# A nanobody against a Sphingomonadales toxin

The surface we are looking at belongs to a toxin from Sphingomonadales. It consists of a strand near the N-terminus and a neighbouring helical face, where charged side chains lie among hydrophobic ones. Our binder, a nanobody, covers both.

Here is the target: MRDIRLTRAAERDIGDIERFSAAEFGSAATFEYLTGLHEAMAHLRNFPGLGVPRDDLKPDVRSLRYASHRIYYRPMPRGILIQRILHYARQVRREMLDDR

And here is the starting nanobody: QVQLQESGGGLVQAGGSLRLSCAASGHTTSSFITGWFRQAPGKEREFVGAISSRGGSTSYADSVKDRFTISRDNAKNTVYLEMNNLKPEDTAVYYCAAWDLLDADGDEVILSYYWGQGTQVTVSS

Modelled complex:
């Protein structure tokens, strides 16, 4: 019904996760991880308030942890925009959260 | 909108080979990651293997490792499952499923997930 939209940066983040996970854990574990990641993003699409507000970074940005990563996103009238999907230990700056 | 269609199934003797195709039609030219699954009568659907569109990596369930090979032809937007040394235990309906990234307005993409309708593979002894 509503879209899960990603920035180009988030698209690249997913690709990086796939490559790393396939190399370290194999494709079965990777497919499962990506499926769970998508389910988490679908929950955010349905309930955009599930994530924690990140006003420290940008207005309207929220984050939700999924396993080893955090999903940074912004609610949109027609769904959500996934801005980045970064390892939970990574230091995040506002410049990393562009809508591109 | 993307649609997936499997083809290449059929009846084959044990020890034989088949190549299944998963062709994506519609909007986009490439899937993000494509997986193959199978479901035998009376059993749950199980993972067979997967290939990434950009990473070039493949991985397989232990039960088919070294017998099955997944490859991708990006120009045809098609993923293949080469099945060699087939056994009666490989008899199942084979499905492909794909995560796809569709270009949208501006610098955005839409993440979509699709299943095919399945193709029957029957391996006789």
């Amino acid at each position: 019904m509503r879209d899960i939209r990603l920035t180009r940066a988030a698209e690249r983040d997913i690709g990086d996760i796939e490559r790393f996970s396939a190399a370290e854990f194999g494709s079965a574990a990777t497919f499962e991880y990506l499926t769970g990641l998508h389910e988490a993003m679908a929950h955010l699409r349905n309930f955009p308030g599930l994530g924690v507000p990140r006003d420290d970074l940008k207005p309207d940005v929220r984050s939700l942890r999924y396993a080893s990563h955090r999903i940074y996103y912004r609610p949109m009238p027609r769904g959500i925009l996934i801005q980045r999907i970064l390892h939970y230990a990574r230091q995040v700056r506002r410049e990393m959260l562009d809508d591109r | 909108q993307v649609q997936l269609q499997e083809s290449g199934g059929g009846l084959v003797q044990a020890g034989g080979s088949l190549r299944l195709s998963c062709a994506a039609s519609g909007h986009t030219t490439s899937s993000f990651i494509t997986g193959w699954f199978r479901q035998a009568p009376g059993k749950e659907r199980e993972f067979v293997g997967a290939i990434s569109s950009r990473g070039g990596s493949t991985s397989y369930a232990d039960s088919v490792k070294d017998r099955f090979t997944i490859s991708r032809d990006n120009a045809k937007n098609t993923v293949y499952l080469e099945m060699n040394n087939l056994k009666p235990e490989d008899t199942a309906v084979y499905y492909c499923a794909a995560w796809d990234l569709l270009d949208a307005d501006g610098d955005e993409v839409i993440l979509s997930y699709y299943w095919g309708q399945g193709t029957q593979v029957t391996v006789s002894s």

Numbering runs sequentially along each chain, without an antibody scheme. All the structures and binding changes come from computation, with nothing measured at the bench.

At the outset, the binder's CDR3 pairs with the target strand, backbone to backbone, through V109 and L111. The binder's D103 and E108 form salt bridges with the target's R8 and R5, while several aromatic side chains gather around the target's F31. Every mutation is in the binder, and each candidate is built on and compared with the parent, the best design up to that point.

## The CDR3 strand and CDR2

We begin with L101D/L111F, which is predicted to destabilize the complex. In the parent, L101 rests against the target's E11, and L111 bonds to the backbone of the target's I4 while touching H38. The candidate has no reliable pose to inspect. An aspartate beside E11 could be repelled, or the phenylalanine could be too bulky. We keep the starting design.

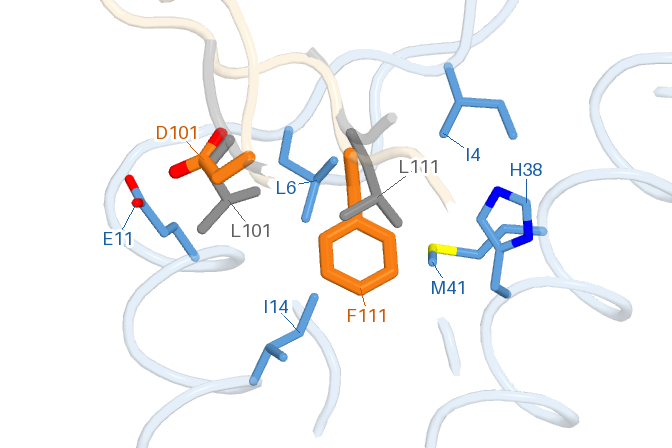
L101D/L111F near the target's I4, L6, E11 and H38, with old side chains in gray, new ones in orange and target residues in blue. Here and below, any dashes link polar atoms that lie close in one sampled model; only those that persist from model to model count as bonds in the text.

With S59D/L111I, computed binding goes down, and again the model cannot place the binder with confidence. S59, in CDR2, lies against the target's S27, so aspartate brings charge to a neutral contact. Isoleucine keeps leucine's size but branches closer to the backbone. Either could be responsible, and the parent stands.

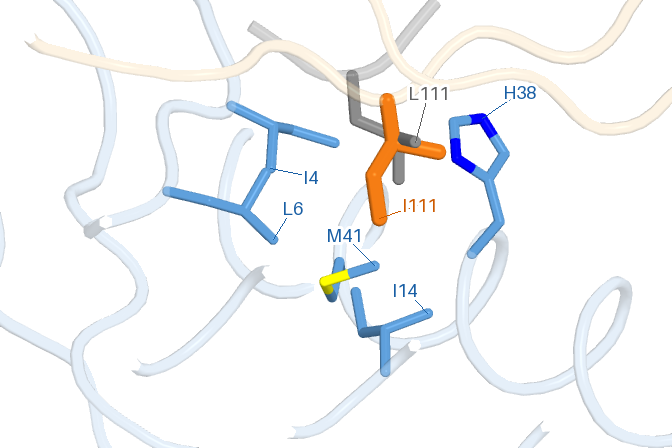
L111I with the target's I4, L6, I14, H38 and M41.

S52K/G106E is predicted to stabilize the complex. The binder's S52 hydrogen-bonds to the target's E18, and lysine turns that into a salt bridge. In CDR3, G106 has no lasting contact, whereas E106 reaches the target's R8 through its backbone, as D105 now does too. Both the charge pairing and the closer hold on R8 plausibly help. This candidate becomes the parent.

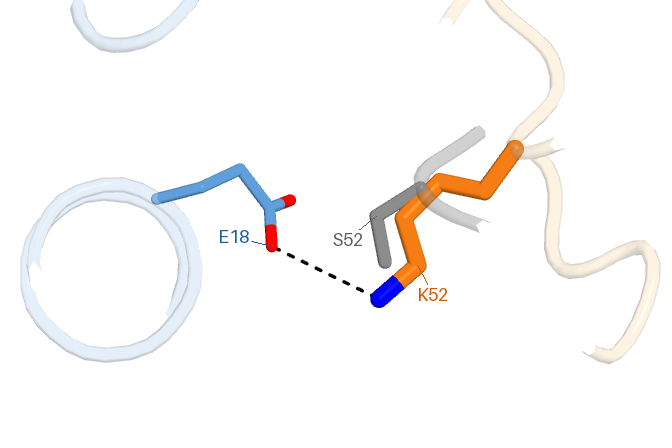
S52K and the target's E18.

L111V/Y113T sends computed binding sharply down. The parent's L111 sits among the target's I4, L6, H38 and M41, and its Y113 lies on T35 and H38, hydrogen-bonding to T35. No dependable pose emerges for the candidate. Shortening both side chains probably leaves too little to fill the space between strand and helix, so we set it aside.

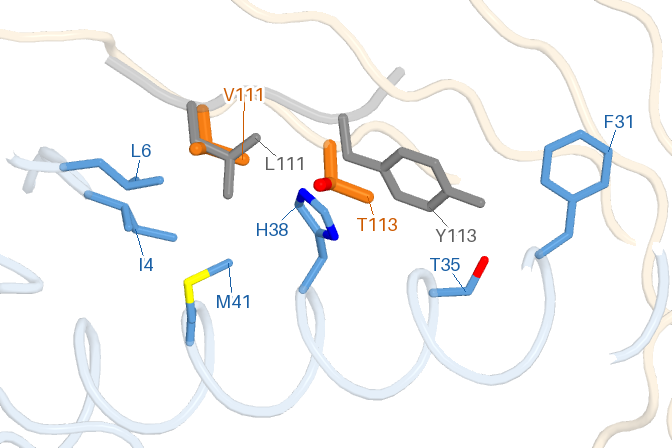
L111V/Y113T with the target's I4, L6, F31, T35, H38 and M41.

## The helical face and the loops around it

For G35M/W99Y, computed binding goes up. Glycine in CDR1 hardly reaches the target's F31, but methionine lays a flexible, hydrophobic side chain against it. In CDR3, the smaller Y99 keeps tryptophan's contact with the target's H38 and gives up I14 and L34. The framework contacts shift too: the binder's F37 moves from F31 to T35, F47 reaches E32, and R45 forms a salt bridge with E39. The pair may seat the helix better, and both mutations go forward.

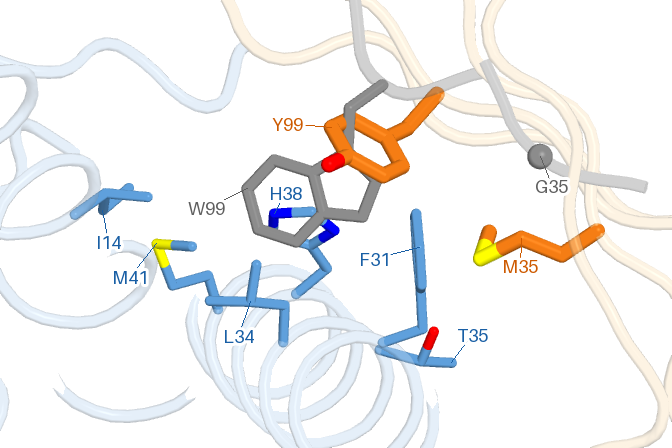
G35M/W99Y with the target's I14, F31, L34, T35 and H38.

Next comes Y99I/D105R, predicted to destabilize the complex strongly. Isoleucine still touches the target's H38, though without an aromatic ring. The backbone bond from D105 to the target's R8 disappears, and R105 only grazes R5 and R8. A positive charge near those arginines is a likely liability. The parent is unchanged.

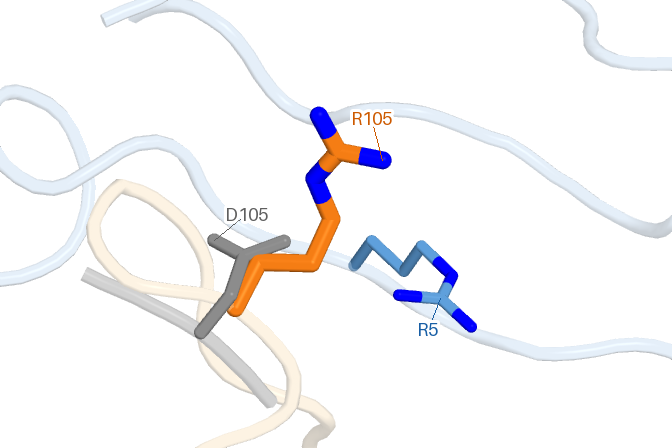
D105R and the target's R5.

I33V/D105N raises computed binding. In CDR1, I33 scarcely meets the target's F31, yet the smaller valine settles against it. N105 keeps the backbone bond to the target's R8, so that bond does not appear to need a negative side chain. These small contact changes don't tell us which mutation matters, and we carry both forward.

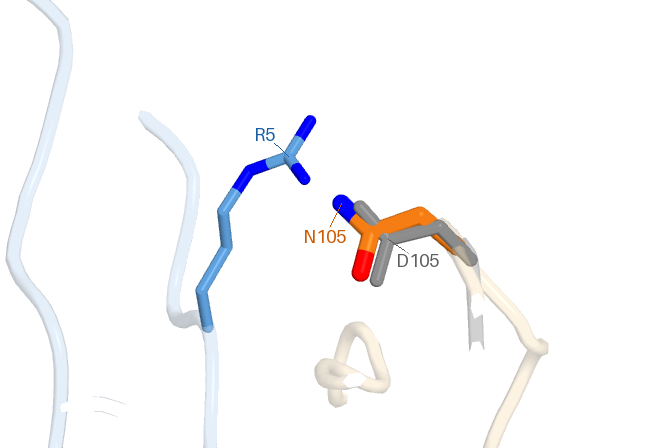
D105N and the target's R5.

Y99D/L111Y lowers computed binding. Aspartate loses the contact that Y99 makes with the target's H38. Y111 preserves the backbone bond to the target's I4, but its side chain trades I4 for L6, and the binder's Y113 exchanges its hold on E39 for a hydrogen bond to T35. Leaving H38 less covered may be part of the cost. We stay with the parent.

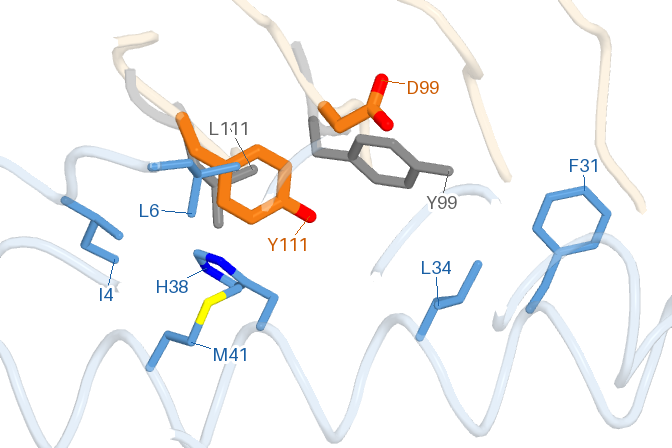
Y99D/L111Y with the target's I4, L6, L34, H38 and M41.

S59T/L111Y is predicted to destabilize the complex by a wide margin. Threonine touches the target's S27 and F31 but lacks serine's hydrogen bond to S27. Y111 retains leucine's contacts and adds L6, yet the binder's Y113 again lets go of the target's E39. That repeated loss suggests the larger ring disturbs its neighbour. Neither mutation is kept.

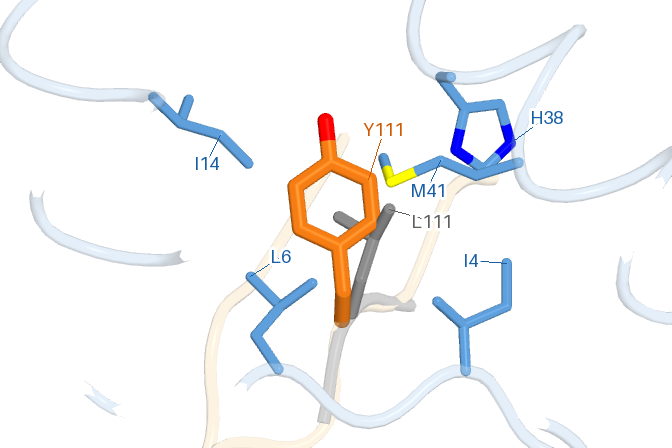
L111Y with the target's I4, L6, I14, H38 and M41.

With A50Y/K52T in CDR2, computed binding falls steeply. Threonine makes no lasting contact, so the salt bridge to the target's E18 is gone. A50 already touches the target's F31; tyrosine extends to S27 as well, while the binder's S59 loses its contacts with both. This looks like crowding on top of a lost charge pair, and the parent stays.

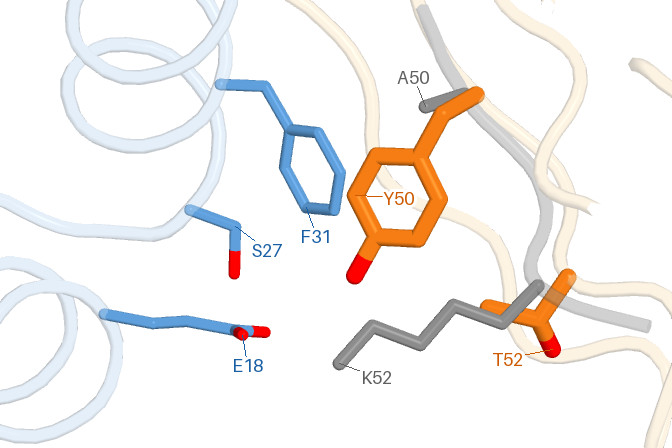
A50Y/K52T with the target's E18, S27 and F31.

## CDR3, from the arginines to the helix

D103E/D107S leaves computed binding essentially unchanged. The longer E103 still forms a salt bridge with the target's R8. S107 keeps the backbone pairing with R8 but drops aspartate's salt bridge to the target's R100. That bridge may be dispensable, unless the two mutations offset each other. With no clear gain, we retain the parent.

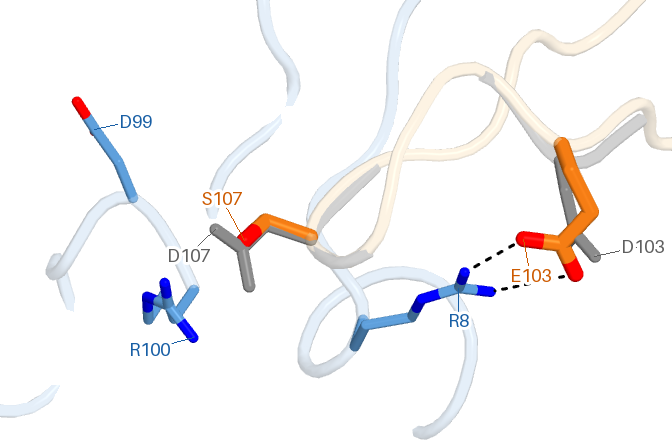
D103E/D107S with the target's R8, D99 and R100.

E108V/Y113F is predicted to stabilize the complex. Valine gives up glutamate's salt bridge with the target's R5 and its contact with L81, and simply rests against R5. Phenylalanine loses tyrosine's hydrogen bond to the target's E39, but its ring now spans T35, H38 and E39. The binder's L111 regains L6 and W115 reaches T35, while V109 shifts its side chain from L6 and E11 to R8. Better packing seems to outweigh the lost polar bonds, and this is our new parent.

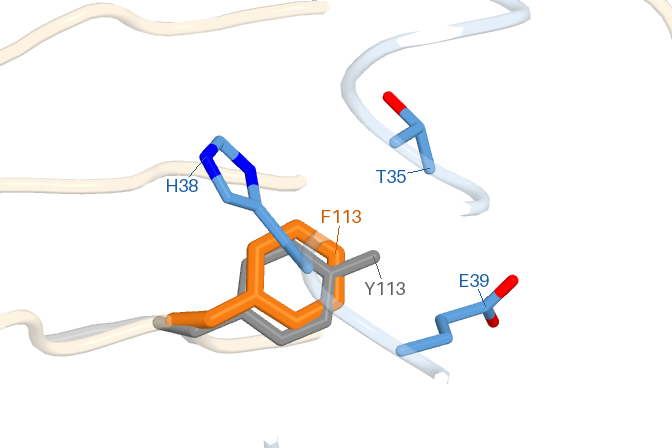
Y113F with the target's T35, H38 and E39.

Computed binding drops heavily for D103N/L111V, which has no trustworthy pose. Asparagine removes the charge that pairs with the target's R8, and valine shortens the side chain lodged among I4, L6, H38 and M41. Two anchors probably weaken together, so the candidate is dropped.

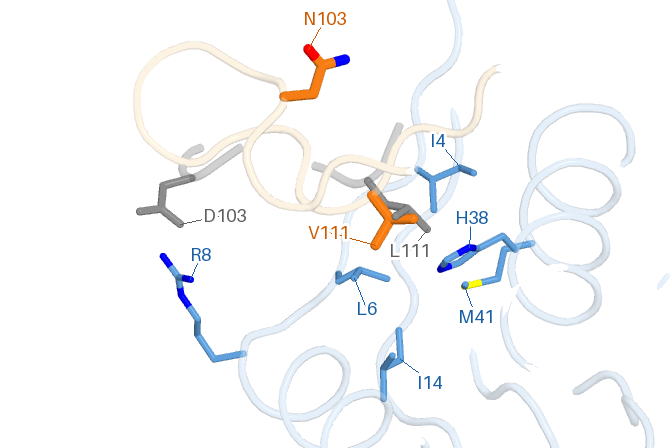
D103N/L111V laid onto the earlier design's pose, with the target's I4, L6, R8, H38 and M41.

V109N/F113L is predicted to be strongly destabilizing. N109 keeps the backbone pairing with the target's L6 and adds hydrogen bonds to R8 and E11. But L113 touches only the target's H38, losing T35 and E39, and the binder's L111 slips off I4 and M41. New hydrogen bonds have to compete with water, and they apparently fail to repay the lost packing. The parent remains.

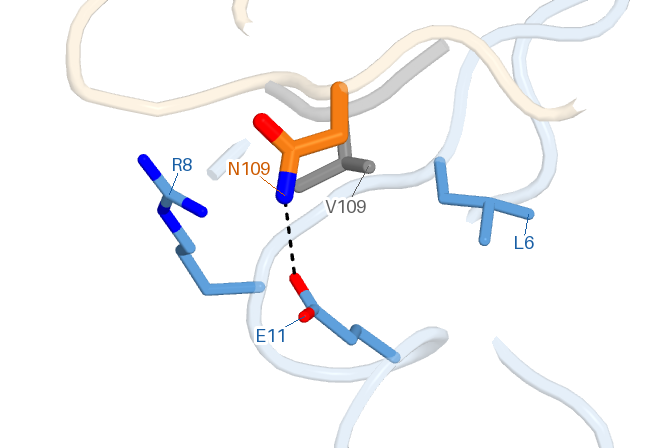
V109N with the target's L6, R8 and E11.

For D103K/E106D, computed binding goes far down, and the binder's placement becomes uncertain. Lysine puts a positive charge where D103 pairs with the target's R8, so repulsion is the natural suspect. E106 bonds to R8 through its backbone, which aspartate could in principle also do, though we cannot check that here. We keep neither change.

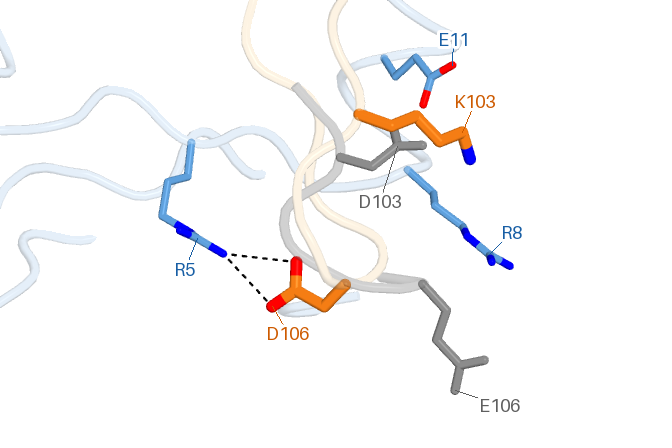
D103K/E106D with the target's R5, R8 and E11.

I110Y/F113Y brings a large fall in computed binding. Y110 adds the target's D3 to isoleucine's contact with R5. Restoring tyrosine at 113 loses the target's T35 without recovering the hydrogen bond to E39. The binder's W115 also loses its own hydrogen bond to E39, and L111 leaves L6. The extra bulk may unsettle this stretch, and the parent holds.

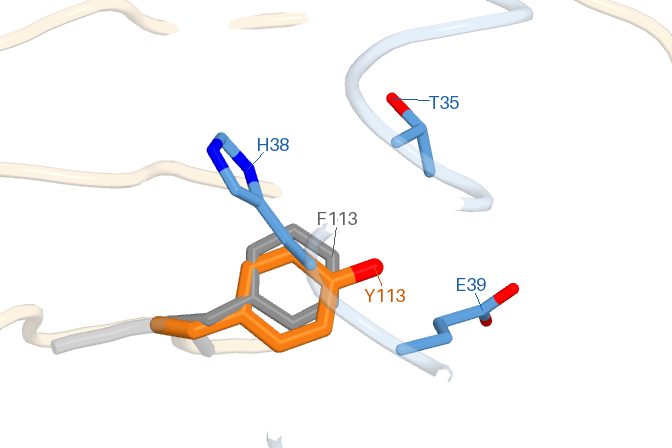
F113Y with the target's T35, H38 and E39.

L101I/L111Y is predicted to destabilize the complex. Position 101 only brushes the target's E11 with either side chain. Y111 keeps all of leucine's partners and even adds a hydrogen bond to the target's H38, but the binder's F113 loses E39. Every candidate with tyrosine at 111 has pulled residue 113 off E39, which may explain the cost. We pass on it.

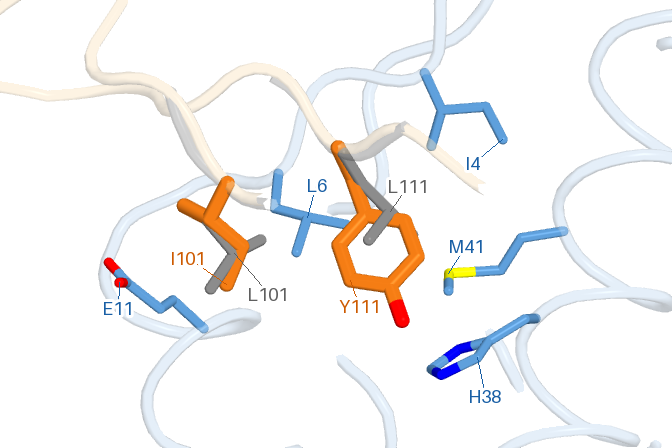
L101I/L111Y with the target's I4, L6, E11, H38 and M41.

With Y99P/V108E, computed binding plunges and no convincing pose is found. Proline removes the ring lying on the target's H38 and constrains the base of CDR3. Glutamate replaces the valine against the target's R5, but earlier parents docked with E108, making proline the likelier cause of the lost pose. The parent is retained.

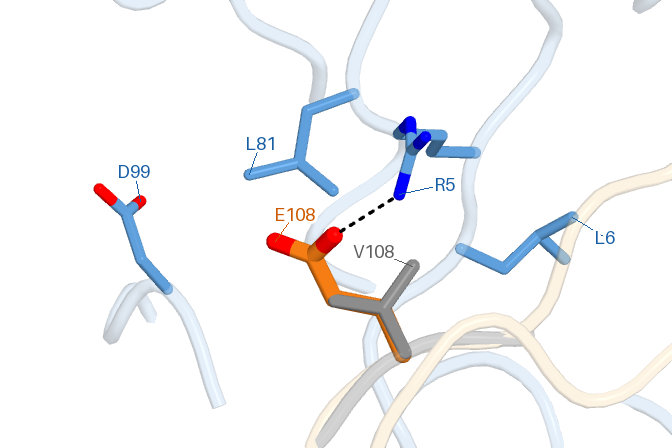
V108E with the target's R5, L6, L81 and D99.

D103Q/L111N is predicted to destabilize the complex greatly, and the binder adopts a different pose. Q103 has no lasting contact in place of the salt bridge to the target's R8. N111 leaves the target's I4, L6, H38 and M41, loses the backbone pairing, and just skims Y66 and A67. Neutral amides seem poor substitutes for a charge and a hydrophobic anchor, so this candidate is set aside.

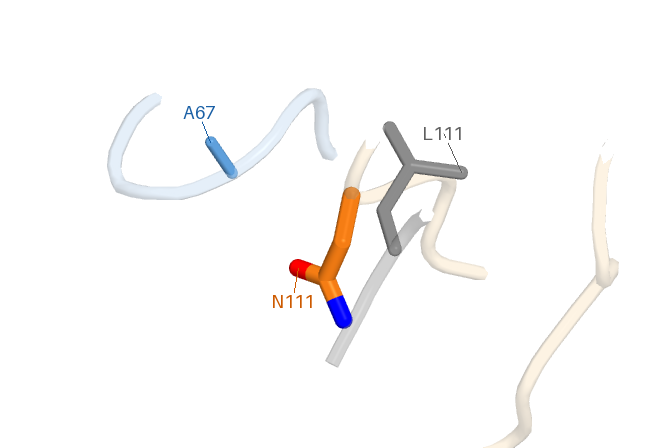
L111N near the target's A67, with the old binder laid onto the new pose.

## The whole interface

The best design overall is the parent that emerged from E108V/Y113F. It carries I33V/G35M/S52K/W99Y/D105N/G106E/E108V/Y113F, has a confidently modelled interface, and is predicted to bind far better than the start.

Its sequence is: QVQLQESGGGLVQAGGSLRLSCAASGHTTSSFVTMWFRQAPGKEREFVGAIKSRGGSTSYADSVKDRFTISRDNAKNTVYLEMNNLKPEDTAVYYCAAYDLLDANEDVVILSFYWGQGTQVTVSS

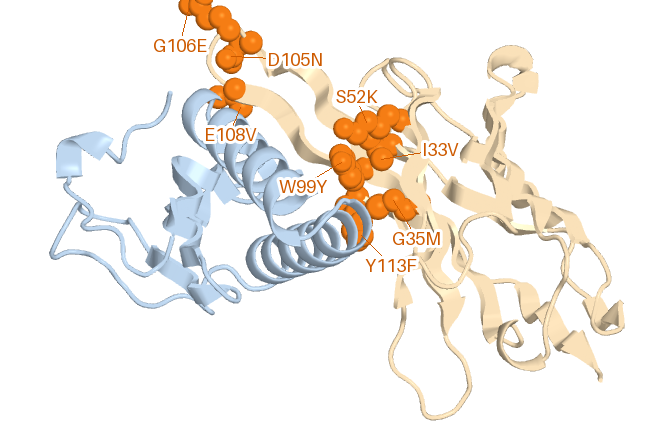
The final complex, with the target in pale blue, the binder in pale orange and side chains that differ from the start as orange spheres.

So what does this target want? Mutations came in pairs, so preferences at single positions remain inferences. Along the target strand, the predictions favor backbone pairing from the binder's V109 and L111 to L6 and I4, with leucine at 111 filling the space beside H38 and M41. Every candidate that replaces this leucine fares worse, whether the substitute is smaller, differently branched, aromatic or polar.

Among the charges, the predictions favor an acid at binder position 103 for the target's R8, lysine at 52 for E18, and the framework's R45 for E39. The binder's 105 to 107 hold R8 through their backbone, and valine at 108 serves against R5 without a salt bridge.

On the helix, they favor hydrophobic cover: methionine at 35 and a small alanine at 50 against the target's F31, tyrosine at 99 on H38, and phenylalanine at 113 across T35, H38 and E39. They argue against positive charge at 103 or 105, against giving up the rings at 99 and 113, and against bulk or extra hydrogen bonds that come at the expense of neighbouring packing.